# Designing a nanobody against a bacterial LytTR-type domain

The target is a bacterial HTH LytTR-type domain-containing protein, and the binder is a nanobody. Every structure and outcome here is a model prediction, so experiments could tell a different story.

Target sequence: MNIFEYTFRMLEVHTKEGVYYQQAKISECLEKMRPYGFAMPHKSFVVNLDQVRGIKGYEITMMDGSVLPLSQKKGKAFREELNLFLAGRL

Starting nanobody: QVQLQESGGGLVQAGGSLRLSCAASGNTSGITPMGWYRQAPGKEREFVASIVREGITNYADSVKGRFTISRDNAKNTVYLQMNSLKPEDTAVYYCAVARRRPGSKFGYDDYWGQGTQVTVSS

Backbone model:
């Protein structure tokens, strides 16, 4: 499962094999990954919708049990994207 | 808690050089990204450079080729070597570090220094 985390203009790529770094902008990461079912729940994160277990308030639980923030600004759009993703899966 | 101590600012003529240092102390385990931002009077704070523990760097376009960020992981210290300084580089320079809490896989707490003045005269 890949999660992209962005801090101090450094993109961290969290993979099963470890953490890797890129100088890419998170907006470019989102555009590249959106066709593969990725979305941005928070300005610092791009996540695979296939790996989201659920949302409660302003927190997202991933399938591996990890918890990520859902920003107030992005919450509505992210929930809509997740709902469309889940509807299309059936 | 993380405390940051910046040093190395001052007054320099255009074309000159300065080296900034920022030492992190306190609960420094989990510090991974470190960086520098700057703020000129009447402007918003802007990114200058960042570096991760593994040594990978990023720079703002306005400083590429002139500024070099480096770090000493054993001392939890980040440096900014500023060469070919221009009056436009005049600003308060802020050290920033991000610390991952023990047991957390994602998310950072950010810590900021008090800033050090850099003034570049023409």
């Amino acid at each position: 499962m890949n999660i992209f985390e962005y801090t101090f203009r450094m993109l961290e790529v969290h993979t099963k094999e470890g953490v890797y770094y890129q100088q890419a902008k998170i907006s470019e990461c989102l555009e590249k990954m959106r066709p593969y079912g990725f979305a941005m729940p928070h300005k610092s994160f791009v996540v695979n919708l296939d790996q989201v277990r659920g949302i409660k308030g302003y927190e997202i639980t991933m399938m591996d049990g990890s918890v990520l923030p859902l920003s107030q600004k992005k919450g509505k759009a992210f929930r809509e994207e997740l709902n469309l993703f889940l509807a299309g899966r059936l | 808690q993380v405390q940051l101590q910046e040093s190395g600012g001052g007054l320099v003529q255009a074309g000159g050089s300065l080296r900034l240092s920022c030492a992190a102390s306190g609960n420094t385990s989990g510090i991974t990204p470190m960086g520098w931002y700057r703020q000129a009077p009447g402007k918003e704070r802007e990114f200058v450079a960042s570096i991760v523990r593994e040594g990978i760097t990023n720079y703002a376009d306005s400083v590429k080729g002139r500024f070099t960020i480096s770090r000493d992981n054993a001392k939890n210290t980040v440096y900014l070597q500023m060469n070919s300084l221009k009056p436009e580089d005049t600003a308060v320079y802020y050290c920033a570090v991000a610390r991952r809490r023990p047991g957390s896989k994602f998310g950072y707490d950010d810590y900021w220094g008090q800033g050090t003045q850099v003034t570049v005269s023409s």

Residues are numbered sequentially along each chain, without an antibody numbering scheme.

In the starting design, the binder's P33, Y37, S50, A96, A98 and D110 gather around target F8. CDR2 lies against target M10, Y21 and Q23. CDR3 forms salt bridges with target E5, E12 and D64 and sets its F106 on a patch around target H14.

Mutations are always in the binder. Each design is built from and compared with the reference, the best design so far.

## 1. P33R and A96F

With P33R and A96F, the design comes out far behind in the prediction. P33 in CDR1 touches target T7 and F8, and A96 in CDR3 also touches that phenylalanine. The mutant has no reliable pose. Both replacements are much larger, so crowding around target F8 is a plausible cause.

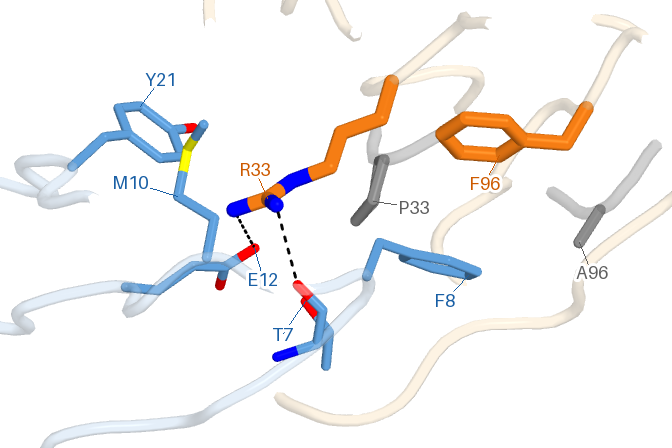
P33R and A96F with target T7, F8, M10, E12 and Y21; old side chains are gray, new ones orange and target residues blue. The close-ups each come from a single predicted structure, whose polar contacts are dashed; the text follows the consensus of the predictions, so the two can differ.

## 2. T32D and G35L

The CDR1 mutations T32D and G35L are predicted to destabilize the complex severely. Binder T32 only grazes target E12 and Y21, as G35 does target F8. No dependable pose emerges, but aspartate might be repelled by target E12, and leucine might take space that target F8 needs.

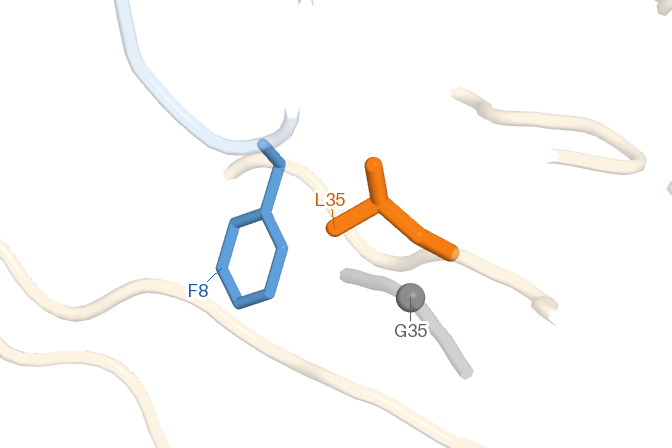
G35L beside target F8.

## 3. N58D

N58D, in CDR2, is predicted to bind more weakly. The asparagine hydrogen-bonds to the backbone of target R9 and rests against target Q23. Aspartate trades these contacts for a salt bridge to target R9, while binder P33 loses target T7 and binder Y37 loses target F8. The charge pair apparently does not repay those losses.

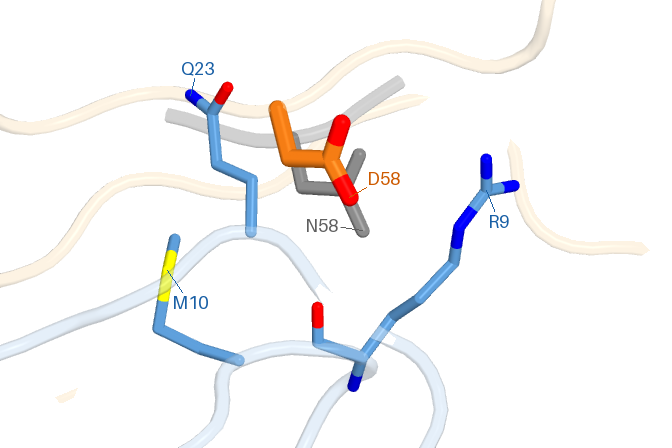
N58D with target R9, M10 and Q23.

## 4. V52T and F106Y

When V52T is combined with F106Y, the modelled interface deteriorates. Threonine in CDR2 keeps valine's contacts with target M10 and Y21. Tyrosine in CDR3 keeps phenylalanine's with target I3, H14, F45, S66 and L68. These unchanged contacts do not explain the result, though threonine's hydroxyl may suit its largely nonpolar neighbours poorly.

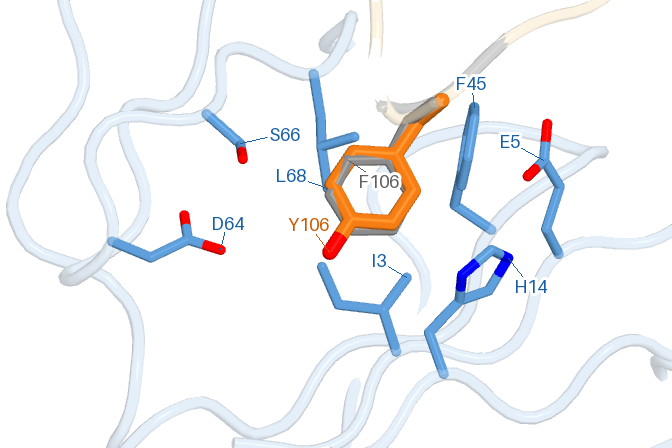
F106Y with target I3, E5, H14, F45, D64, S66 and L68.

## 5. V52N and V97L

Predicted affinity decreases with V52N and V97L. Where valine 52 sits against target M10 and Y21, asparagine merely brushes Y21. Position 97 in CDR3 hardly reaches target F8 either way. Binder P33 also loses target T7, and binder Y37 and S50 lose their packing on target F8. A polar residue at 52 may loosen the fit, though V97L could contribute.

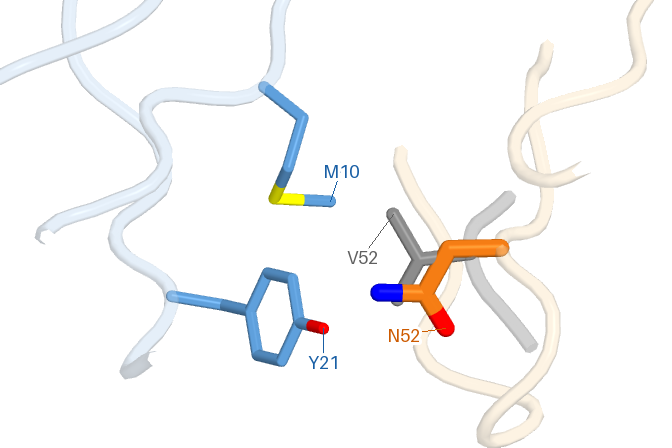
V52N with target M10 and Y21.

## 6. N58M and R100T

The design carrying N58M and R100T is predicted to bind far more weakly. It has no credible pose, leaving only chemistry to reason from. Methionine cannot replace binder N58's hydrogen bond to the target R9 backbone, and threonine cannot replace binder R100's salt bridges to target E5 and E12. Either loss could matter.

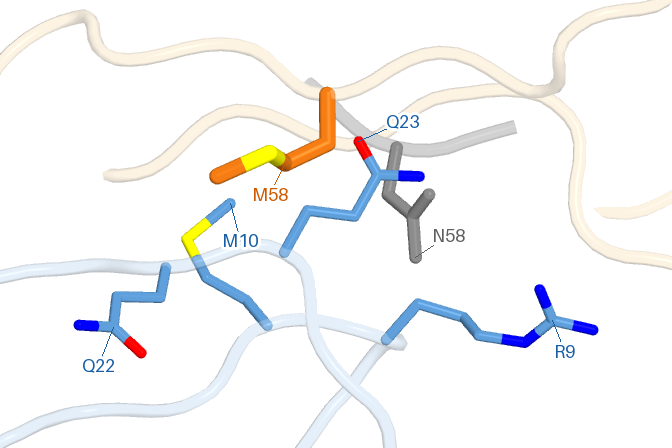
N58M with target R9, M10, Q22 and Q23.

## 7. K105N and D110W

K105N and D110W, both in CDR3, put the design far behind in the prediction. The mutant cannot be placed confidently on the target. Asparagine lacks the charge that pairs binder K105 with target D64, and tryptophan may be too bulky where binder D110 meets target F8.

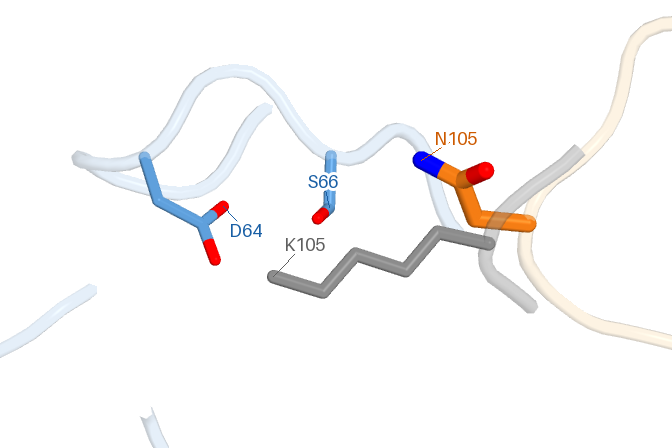
K105N with target D64 and S66.

## 8. T57K and Y108F

With T57K and Y108F, predicted affinity decreases sharply. Position 57 in CDR2 keeps its backbone hydrogen bond to target Q23. Phenylalanine 108 in CDR3 still lies against target E5 and T7, but loses tyrosine's packing and hydrogen bond with target E12.

Binder N58 gains contact with target M10, while binder Y37 leaves target F8 and binder E54 loses its hydrogen bond to target Y21. The missing hydroxyl is a likely culprit, but is not tested alone.

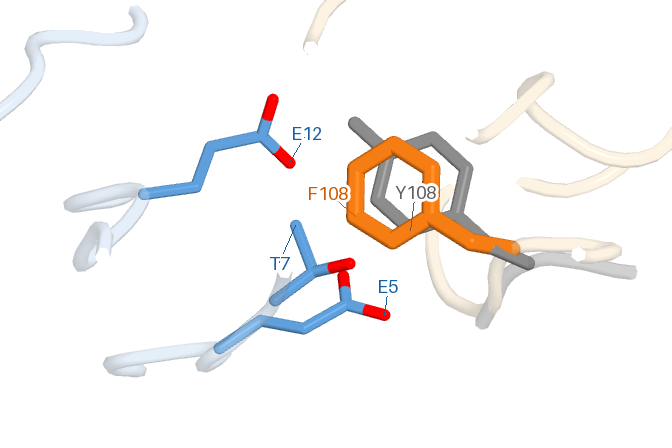
Y108F with target E5, T7 and E12.

## 9. P33I and F106Y

Pairing P33I with F106Y is predicted to stabilize the complex, and this design becomes the reference. Isoleucine keeps proline's contacts with target T7 and F8, and tyrosine covers the same patch as phenylalanine. Binder E54's hydrogen bond to target Y21 disappears.

The contacts do not account for the gain. Isoleucine may fit more snugly beside target F8, or tyrosine may suit the partly polar patch around target H14 and S66. F106Y also appears in design 4, so it does not guarantee an improvement.

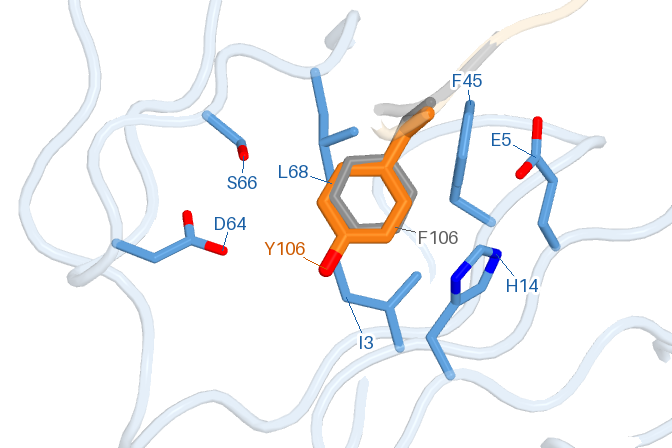
F106Y among target I3, E5, H14, F45, D64, S66 and L68.

## 10. V52T and Y106F

The modelled interface deteriorates greatly with V52T and the reversion Y106F. Both positions keep their partners. Elsewhere, binder I33 loses target T7, and at target F8 the framework residue F47 drops away as framework W112 comes into contact. V52T now accompanies a predicted loss with either aromatic residue at 106, which casts suspicion on threonine.

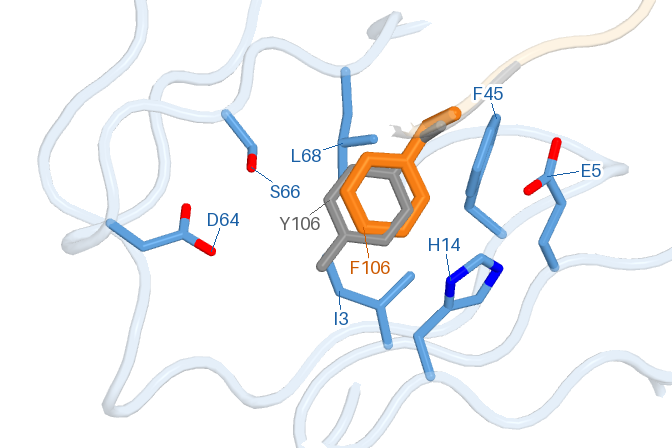
Y106F with target I3, E5, H14, F45, D64, S66 and L68.

## 11. D110K

D110K is predicted to bind more tightly and is carried forward. Lysine packs against target F8, as aspartate does, and binder W112 joins it there. Lysine's longer hydrocarbon stem may be a better neighbour for an aromatic ring. Its positive charge may also suit a surface bearing target E5 and E12, although no new salt bridge appears.

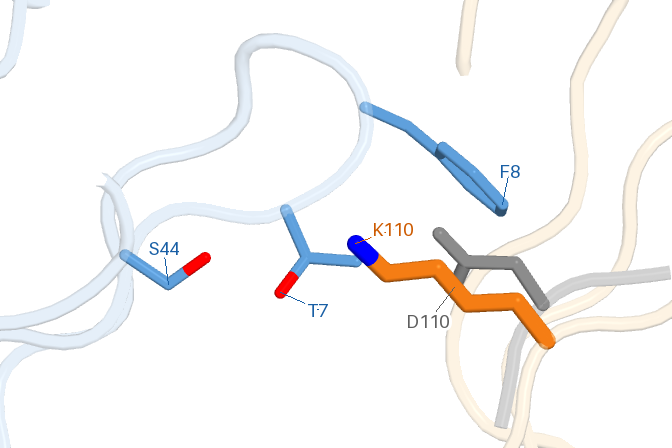
D110K with target T7, F8 and S44.

## 12. T57N and N58Q

Predicted affinity increases with T57N and N58Q, and both enter the reference. Position 57 gives up its backbone hydrogen bond to target Q23 and now only skims target M10 and Q23. Glutamine 58 hydrogen-bonds to target Q23, in place of asparagine's bond to the target R9 backbone. Binder I33 also gains target M10. The longer amide may let CDR2 settle better, but the two mutations share the credit.

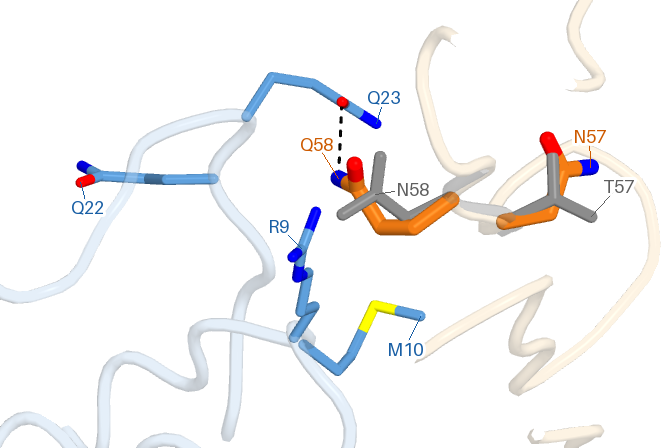
N58Q and T57N with target R9, M10, Q22 and Q23.

## 13. S50V and K110V

S50V together with K110V comes out far behind in the prediction. Serine 50 in CDR2 touches target F8 and hydrogen-bonds to its backbone, whereas valine has no hydroxyl and contacts target M10 instead. Valine 110 still touches target F8.

Binder F47 loses target F8, binder I56 loses target M10, and binder Q58 loses its bond to target Q23. Serine may anchor this region, though removing the lysine could also be costly.

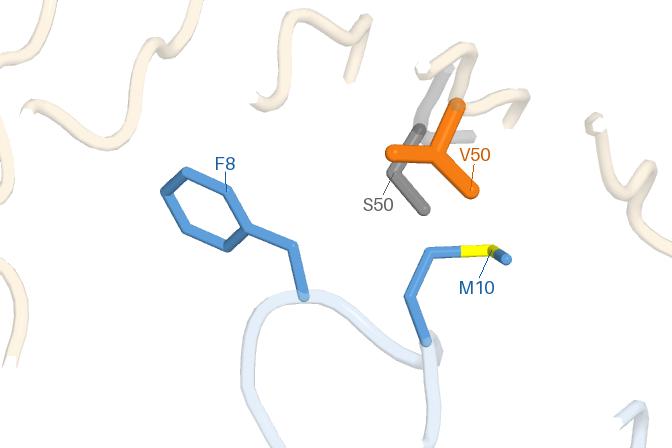
S50V with target F8 and M10.

## 14. S50I and Y106Q

The pair S50I and Y106Q is predicted to destabilize the complex greatly. No trustworthy pose results. Isoleucine, like valine, cannot make serine's hydrogen bond to the target F8 backbone. Glutamine lacks the broad ring that covers target I3, H14, F45, S66 and L68.

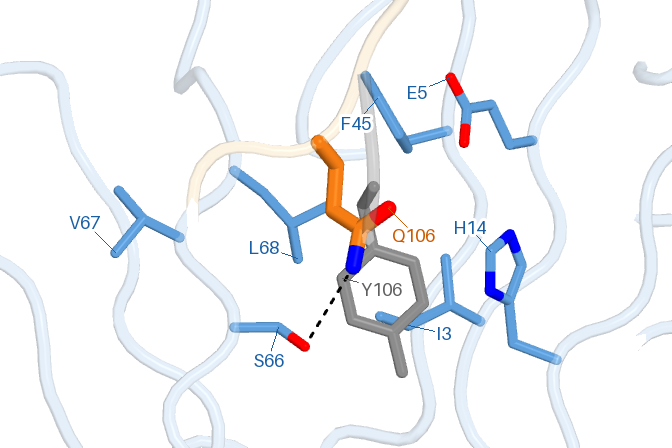
Y106Q with target I3, E5, H14, F45, S66, V67 and L68.

## 15. V52M and Q58N

With V52M and the reversion Q58N, the nanobody is predicted to bind much more weakly. Methionine keeps target M10 and Y21 and extends to target E12. Asparagine exchanges the hydrogen bond to target Q23 for one to the target R9 backbone. Binder E54 regains its packing and hydrogen bond with target Y21.

Added contacts need not mean a better fit. Methionine may be too long here, or the bond to target Q23 may be the more valuable one.

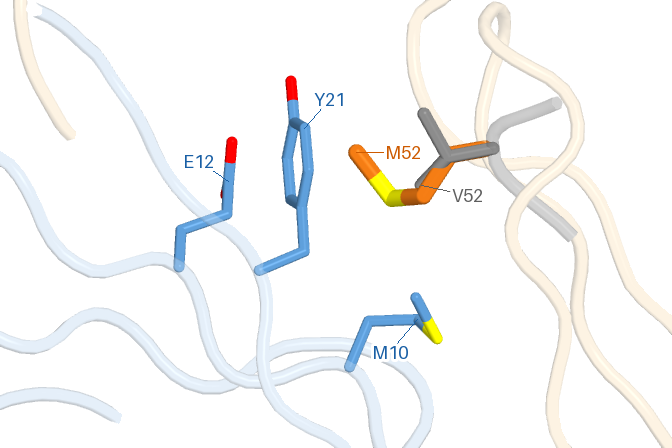
V52M with target M10, E12 and Y21.

## 16. I56T and Q58D

Predicted affinity decreases steeply with the CDR2 mutations I56T and Q58D. Threonine keeps target M10 but swaps target Y21 for Q23. Aspartate abandons target Q23 for a salt bridge to target R9. The backbone of binder Y59 also bonds to that arginine, while binder I33 loses target M10. As in design 3, pairing with target R9 brings no net gain, and thinner nonpolar packing may add to the cost.

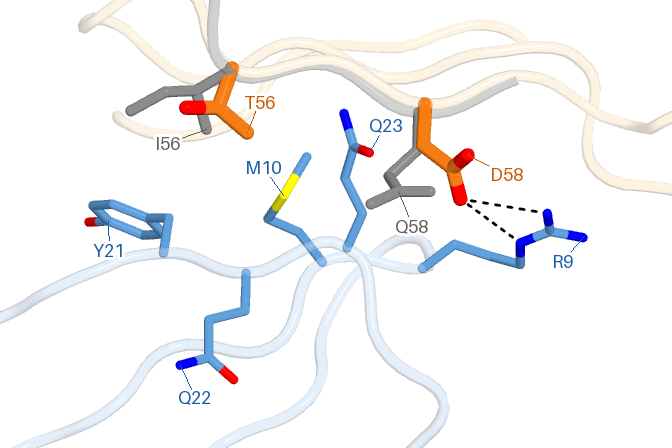
Q58D and I56T with target R9, M10, Y21, Q22 and Q23.

## 17. Y108R

Y108R makes the modelled interface deteriorate badly. Tyrosine lies across target E5, T7 and E12 and hydrogen-bonds to E12. Arginine forms salt bridges with both glutamates, but binder R100 loses its own bridges to them. Binder I33 gains target E12, and binder Q58 loses its bond to target Q23. The new arginine seems merely to take over R100's partners while sacrificing the ring's packing.

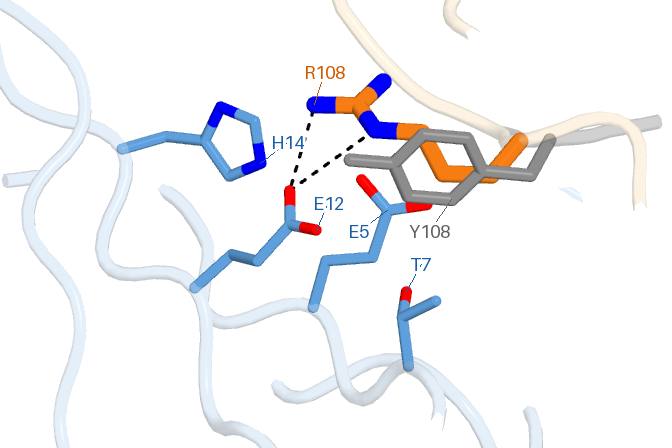
Y108R with target E5, T7, E12 and H14.

## The resulting nanobody

Design 12 is the best overall, carrying P33I, T57N, N58Q, F106Y and D110K. It comes out far ahead of the start in the prediction, with a confidently modelled interface.

Final sequence: QVQLQESGGGLVQAGGSLRLSCAASGNTSGITIMGWYRQAPGKEREFVASIVREGINQYADSVKGRFTISRDNAKNTVYLQMNSLKPEDTAVYYCAVARRRPGSKYGYDKYWGQGTQVTVSS

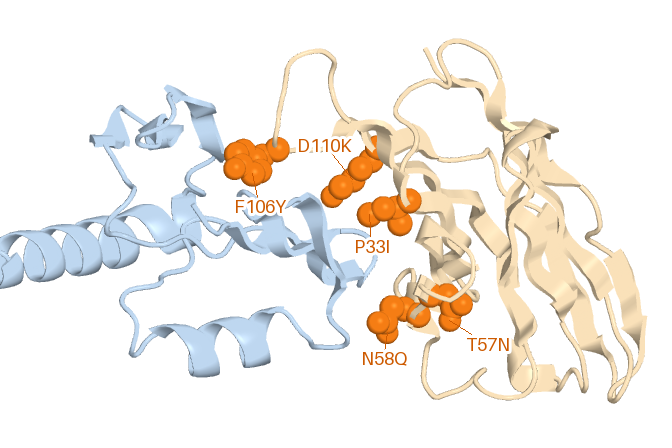
The whole final complex, with the target pale blue, the binder pale orange and side chains that differ from the start as orange spheres.

## What the target wants from a binder

The predictions favor a close-fitting enclosure for target F8, built from binder I33, Y37, F47, S50, A96, A98, K110 and W112. Lysine beats aspartate at 110, the only gain traced to a single mutation. Serine at 50 supplies a hydrogen bond to the target backbone. Designs that enlarge binder G35, S50 or A96 fare poorly, although each carries a second mutation.

Against target M10 and Y21, the favored binder residues are branched and nonpolar: V52 and I56. At 58, the preference is for a neutral amide that reaches target Q23, best seen with Q58 alongside N57.

In CDR3, the favored designs keep R100 paired with target E5 and E12, K105 paired with target D64, and an aromatic ring at 106. Tyrosine at 108 offers both packing and a hydrogen bond to target E12. The predictions argue against salt bridges that displace existing contacts, as aspartate at 58 and arginine at 108 do.